# Side-chain requirements of a nanobody against a bacterial plasmid stabilization protein

The site on this bacterial plasmid stabilization protein poses a mixed chemical problem. Nonpolar side chains on its helices lie beside strands bearing both acidic and basic residues, so a binder must cover hydrophobic surface without stranding nearby charges and backbone groups. All structures and effects on binding described here are computed, and should be read as plausible estimates rather than measurements.

Target sequence: MTANHLSNPAYRVELTRKAAKELKKIQREDRAVFEKIIACLRSLGDDPYMTGVKKLQGEEGYRARVGNYRILYTIDNGAVVVEVFRVGHRREVYRGL

Starting nanobody sequence: QWQLVESGGGLVQAGGSLRLSCTASGFIDDITGIGWYRQTAGNEREWVAFINVIVGESYADSVKGRFTISRDNAKNTVYLQMNSLKPEDTAVYYCAARDVDGRGRRGSKTYWGQGTPVTVSS

The predicted pose of the binder on its target:
């Protein structure tokens, strides 16, 4: 009656300070997109290898899509953590990689 | 730079309760999240609990139902309420926040507090 009906995700989802700031900006500018990104983050916690994600080329990490936006993250299977390091528009999110 | 300060540790009998606090100097927003870890002698730090507003609270299996993490955004403080304590919970407890620098997570940093020791006597 305790922990097994409180569904923890299979992976903990952590955001870097940069990714959190990017997501806060999206929240202020487009609440509907923000909510879709939140739903995607929760899905990544349940399965960070879910259908539709792709491994980044030439880099460590993966990306998930939400419309014109991208979520860039790494997976630490030892710690069982998804670490989101960028959230942003597809035209900008890969800059500096 | 973030600085994290833990408090609230001490000696308690098995079955007792303690509340730990983690206060951040500098701004850590509620999306970034803060976690609690613990360490016993000779072992690596193990994750205990984590909170942010996006994915909510999560707990290690060993503490589910006994520990509750919460956040007071006005005080930039995270709490760990520890109930039904067992001798196995004896450890130094640390709070932590992560900041990932650049591509591929090279140069990522975890900001740790100094730790607050908890001893649970039988």
């Amino acid at each position: 009656m305790t922990a097994n009906h409180l569904s923890n995700p299979a992976y903990r989802v952590e955001l870097t300070r940069k990714a959190a700031k990017e997501l806060k900006k999206i929240q202020r500018e487009d609440r509907a997109v923000f909510e879709k990104i939140i739903a995607c983050l929760r899905s990544l916690g349940d399965d960070p290898y879910m259908t539709g994600v792709k491994k980044l080329q030439g880099e460590e990490g993966y990306r998930a899509r939400v419309g014109n936006y991208r979520i860039l993250y790494t997976i630490d299977n030892g710690a069982v953590v998804v670490e989101v390091f960028r959230v942003g528009h597809r035209r900008e999110v890969y800059r500096g990689l | 730079q973030w600085q994290l300060v833990e408090s609230g540790g001490g000696l308690v009998q098995a079955g007792g309760s303690l509340r730990l606090s983690c206060t951040a100097s500098g701004f850590i927003d509620d999306i970034t999240g803060i976690g609690w870890y613990r360490q016993t002698a000779g072992n690596e730090r193990e994750w205990v609990a984590f909170i942010n507003v996006i994915v909510g609270e999560s707990y290690a299996d060993s503490v589910k139902g006994r520990f509750t993490i919460s956040r007071d955004n006005a005080k930039n403080t995270v709490y760990l309420q520890m109930n039904s304590l067992k001798p196995e919970d004896t450890a130094v407890y640390y709070c932590a926040a992560r900041d990932v620098d650049g591509r591929g997570r090279r140069g990522s940093k975890t900001y740790w507090g100094q730790g607050t020791p908890v001893t649970v006597s039988s």

Numbering runs sequentially along each chain and follows no antibody scheme. Each mutant is made from and compared with the incumbent, the best design so far. All changes are in the binder.

## The helical face and neighbouring strand

I54F replaces a CDR2 isoleucine that lies against target L15, I38 and L41 and hydrogen-bonds through its backbone to target R42. The mutant shows a predicted gain in affinity and becomes the incumbent. In a shifted pose, F54 keeps the backbone bond and contacts target L15, A20, L23, K24, F34 and I38, while binder V55 takes over L41. The gain probably comes from nonpolar surface reaching further into a pocket between the helices.

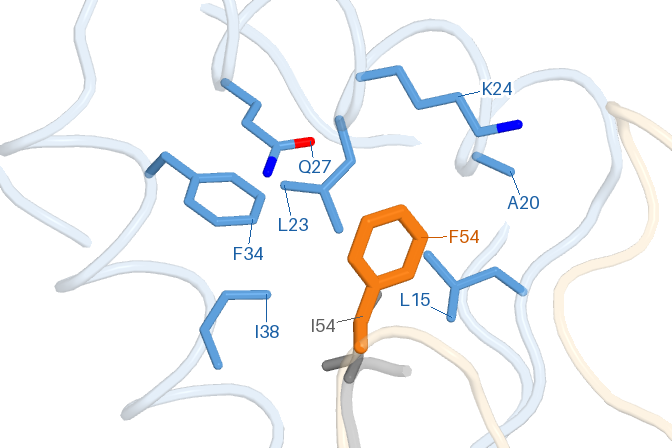
I54F with target L15, A20, L23, K24, Q27, F34 and I38; close-ups show the old side chain in gray, the new in orange and target residues in blue. Dashes in these pictures mark polar contacts in a single prediction; only those that persist from model to model count as bonds in the text.

N52T/R103L changes a CDR2 asparagine bonded to the backbone of target V13, and a CDR3 arginine that pairs with target E59, touches F85 and L97, and bonds to the G96 backbone. Bearing these substitutions, the binder is predicted to bind more strongly, and both are carried forward. The pose shifts again: T52 keeps the hydrogen bond and lies along target V13, E14 and L15, and binder T32 bonds to the L15 backbone. L103 finds no lasting partner. A closer fit to the strand may outweigh the lost salt bridge, although the changes are not tested separately.

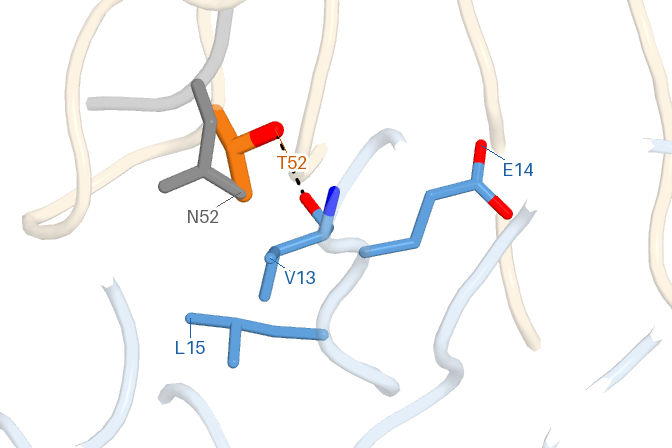
N52T beside target V13, E14 and L15.

F50D/F54T replaces two CDR2 phenylalanines, the first resting on target R12 and the second on A20, L23, K24 and F34. Compared with the incumbent, the pair is predicted to reduce affinity greatly. No reliable pose emerges. Aspartate could in principle pair with R12, but losing both broad nonpolar surfaces probably costs more than such a pair could repay.

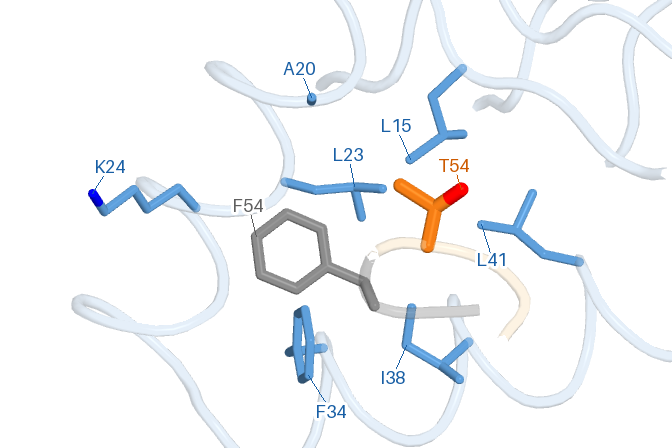
F54T, overlaid on the earlier design's pose, with target L15, A20, L23, K24, F34, I38 and L41.

## Charged and nonpolar contacts across the CDRs

D30E/D99Q alters aspartates in CDR1 and CDR3 that both form salt bridges with target R17. With these changes, the binder is expected to hold the target far less firmly, and it cannot be placed with confidence. Glutamate moves its charge outward and glutamine has none, so either could upset the arrangement around R17.

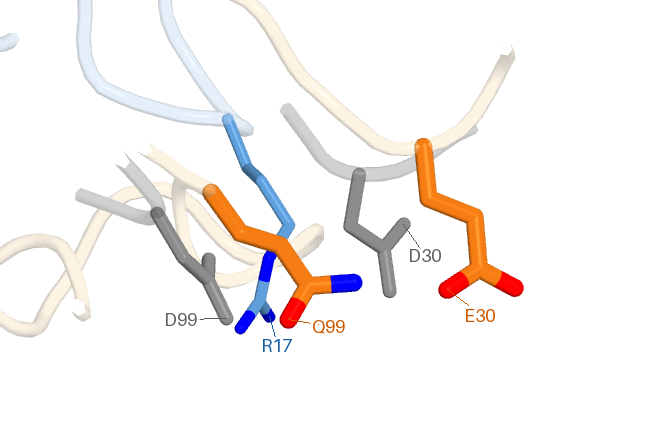
D30E/D99Q, overlaid on the earlier design's pose, with target R17.

F54D/G104S changes the phenylalanine in the helical pocket and a CDR3 glycine that grazes target T16 and E83. The result is a predicted loss of affinity. D54 forms a salt bridge with target K24 and still touches F34, while S104 makes no stable contact. The new ion pair seems a poor exchange for packing against A20 and L23, though the serine may contribute.

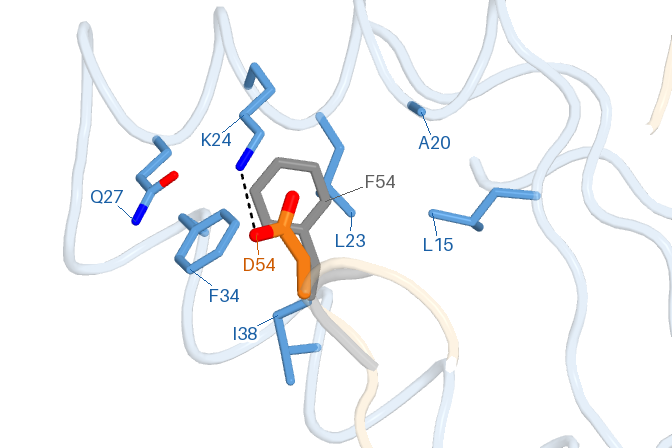
F54D among target L15, A20, L23, K24, Q27, F34 and I38.

V55D/G104N changes the same glycine and a CDR2 valine that contacts target V13, L15 and L41. The modelled binder binds less strongly. D55 retains only the backbone hydrogen bond to target R42, N104 has no steady partner, and binder T52 loses its bond to V13. A carboxylate is costly to strip of water and probably suits this nonpolar patch poorly, but its effect is not isolated.

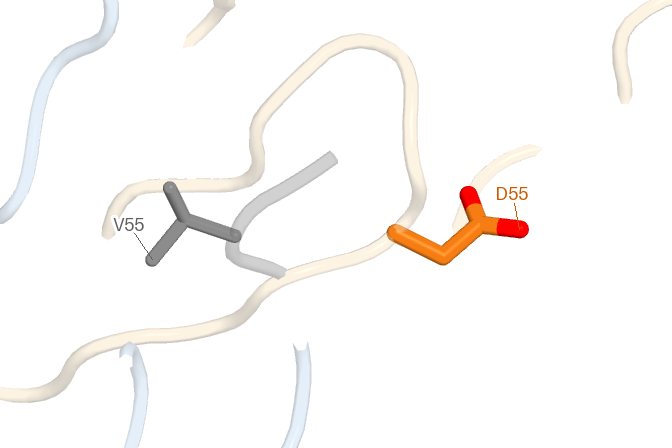
V55D, with the old binder overlaid on the new pose.

D99Y/L103W replaces an aspartate paired with target R17 and a leucine with no regular target contact. Relative to the incumbent, it is predicted to reduce affinity sharply. The pose is too uncertain to assign contacts. Loss of the salt bridge and the added aromatic bulk in CDR3 are both possible causes.

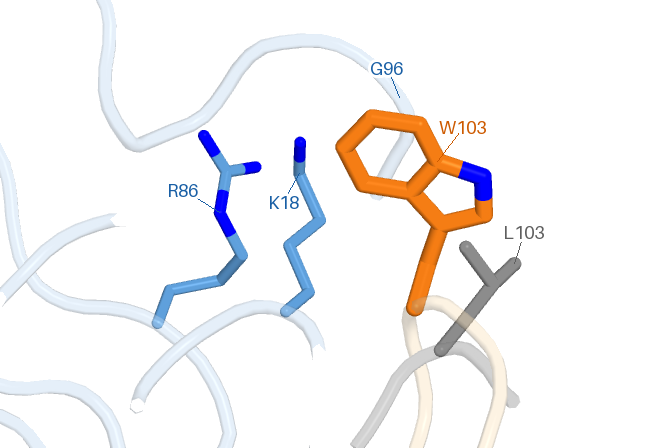
L103W with target K18, R86 and G96.

T32W changes a CDR1 threonine that hydrogen-bonds to the backbone of target L15 and sits against L15 and R17. With T32W, the binder is predicted to hold the target much less firmly, and no dependable complex is obtained. Tryptophan lacks the hydroxyl and is probably too large for a position so close to the target backbone.

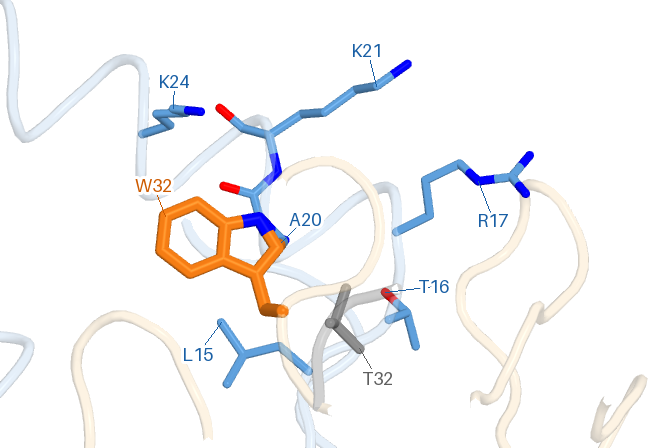
T32W with target L15, T16, R17, A20, K21 and K24.

D30Y/G104M replaces the CDR1 aspartate paired with target R17 and the glycine near T16 and E83. This mutant shows a large predicted loss of affinity. Y30 only brushes R17, M104 gains no lasting contact, and binder T52 and V55 lose some packing on the strand. The missing charge, a less flexible CDR3, or both may loosen the neighbouring interface.

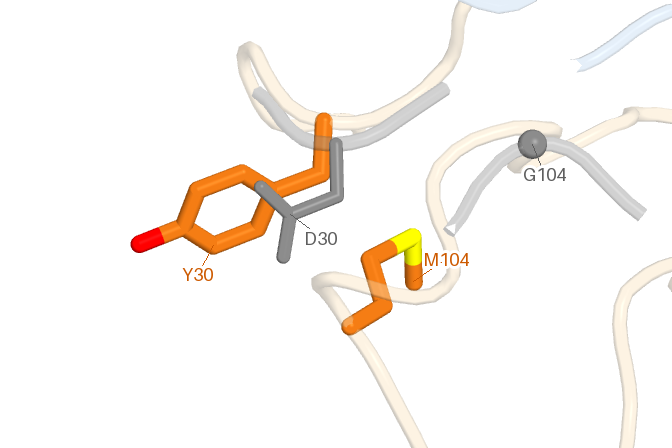
D30Y/G104M, with the old binder overlaid on the new pose.

## The CDR2 surface

F50A shortens the side chain that rests on target R12. Bearing this substitution, the binder is expected to bind far less strongly. A50 still touches R12, but binder T52 loses target E14 and V55 loses L15, while F54 gains I38 and R98 pairs with E83. These exchanges do not clearly explain so large an effect. The ring may cover the arginine and support CDR2 as a methyl group cannot.

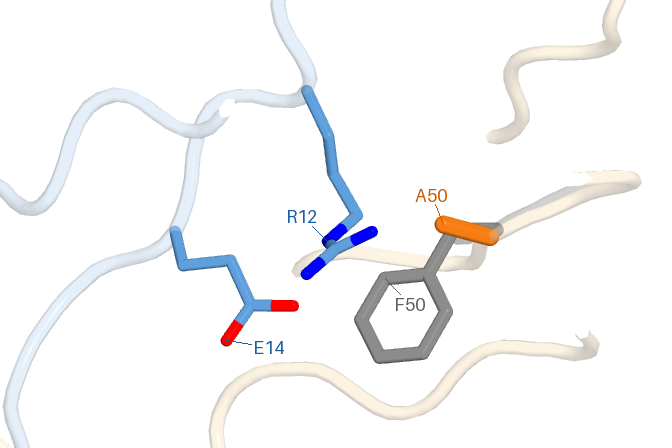
F50A beside target R12 and E14.

T52S/V53D changes the threonine lying along target V13, E14 and L15 and a valine in slight contact with L15 and A20. Compared with the incumbent, it is predicted to lower affinity greatly. S52 merely skims V13 and L15 without the hydrogen bond, D53 has no settled contact, and binder V55 loses its bond to target R42. Threonine's methyl group may help position its hydroxyl, and a charge at position 53 may add a separate penalty.

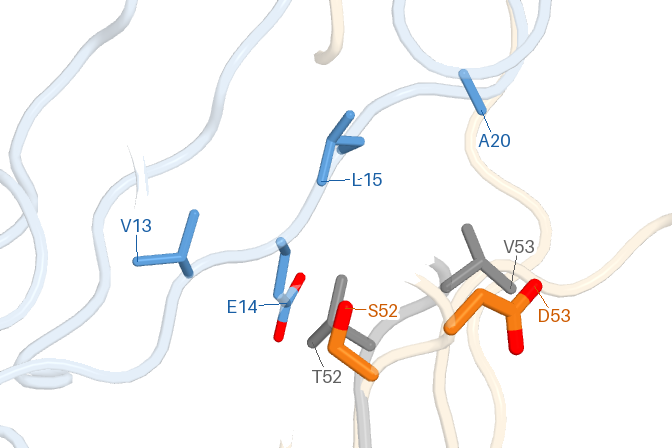
T52S/V53D with target V13, E14, L15 and A20.

F54G removes the side chain that meets target A20, L23, K24 and F34. With glycine here, the binder's predicted hold is much weaker, and its placement is unresolved. An empty pocket and a more mobile loop are the likely reasons.

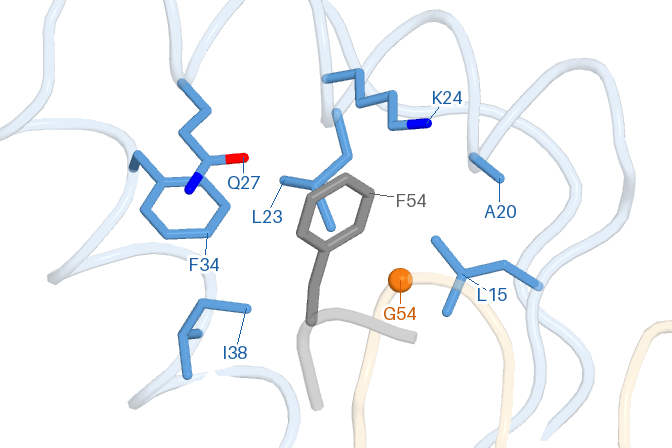
F54G with target L15, A20, L23, K24, Q27, F34 and I38.

## The CDR3 flank and the helical pocket

R105G removes a CDR3 arginine that pairs with target E59 and lies against F85. Predicted affinity is about level, and the incumbent stays. The G105 backbone hydrogen-bonds to target E83 and binder L103 now touches F85, which may offset the lost contacts.

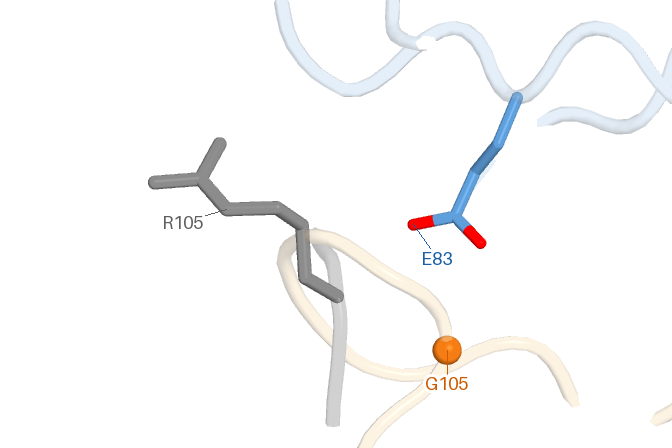
R105G near target E83, with the old binder overlaid on the new pose.

Y59L/D101G changes a CDR2 tyrosine that grazes target A10 and a CDR3 aspartate that packs and pairs with R17. Carrying both, the binder is predicted to bind much less strongly, with no trustworthy pose. Glycine may loosen CDR3, or the tyrosine may have a structural role that its slight target contact does not reveal.

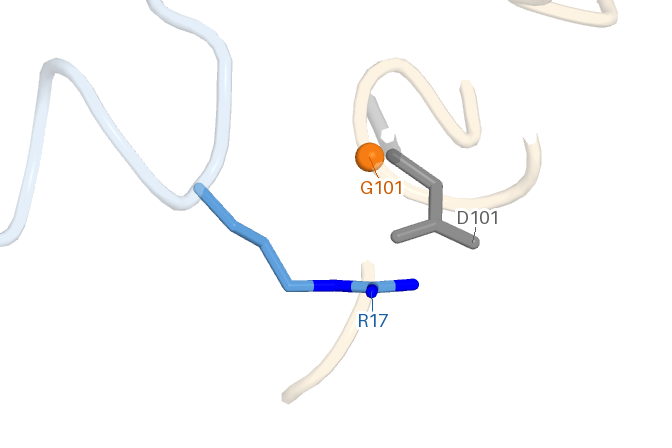
D101G beside target R17.

F54L exchanges the ring contacting target A20, L23, K24 and F34 for an aliphatic side chain. It is predicted to roughly preserve affinity, and the incumbent keeps F54. L54 still reaches L23, K24 and F34, so aromaticity appears unnecessary. Leucine branches further from the backbone than the original isoleucine, which may suit the pocket's shape.

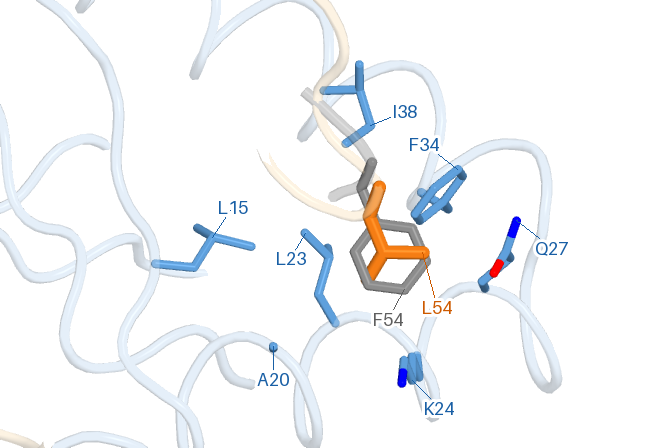
F54L among target L15, A20, L23, K24, Q27, F34 and I38.

D101Q/L103R neutralizes an aspartate paired with target R17 and restores arginine in place of a leucine with no steady partner. With these changes, the binder is predicted to hold the target more firmly, and the mutant becomes the incumbent. Q101 lightly touches target T16 and R17, while R103 forms a salt bridge with E59 and lies against F85. These contacts plausibly outweigh the lost ion pair, since binder D99 still pairs with R17, but neither change can be credited alone.

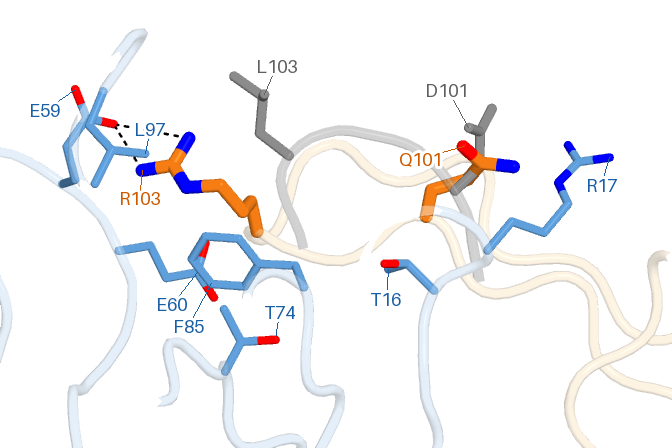
D101Q/L103R with target T16, R17, E59, E60, T74, F85 and L97, the old binder overlaid on the new pose.

## The whole interface

The best design of the series is this last mutant. It differs from the start by N52T/I54F/D101Q and ranks far above it in predicted binding.

Final nanobody sequence: QWQLVESGGGLVQAGGSLRLSCTASGFIDDITGIGWYRQTAGNEREWVAFITVFVGESYADSVKGRFTISRDNAKNTVYLQMNSLKPEDTAVYYCAARDVQGRGRRGSKTYWGQGTPVTVSS

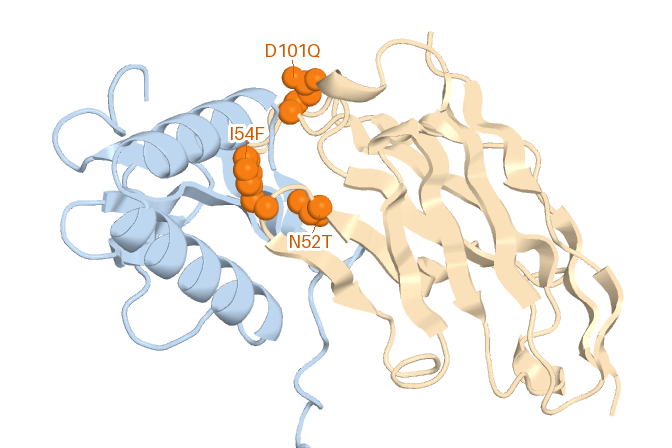
The final complex, with the target in pale blue, the binder in pale orange and side chains that differ from the start as orange spheres.

The predictions favor a largely nonpolar CDR2: phenylalanine or leucine at binder position 54 for the helical pocket, valine at 55 against target V13, L15 and L41, and phenylalanine at 50 over R12. Along the target backbone at V13 and L15, they favor compact hydrogen-bonding residues, here the threonines at binder positions 52 and 32.

Around this core, the favored design pairs binder D99 with target R17, R98 with E14 and E83, and R103 with E59, and keeps binder D30 against R17. The charges at binder positions 101 and 105 appear dispensable. The predictions argue most directly against stripping the side chain at 50 or 54 and against great bulk at 32. From paired changes only, they also disfavor acids at 53 to 55 and replacement of binder D30, D99 or G104.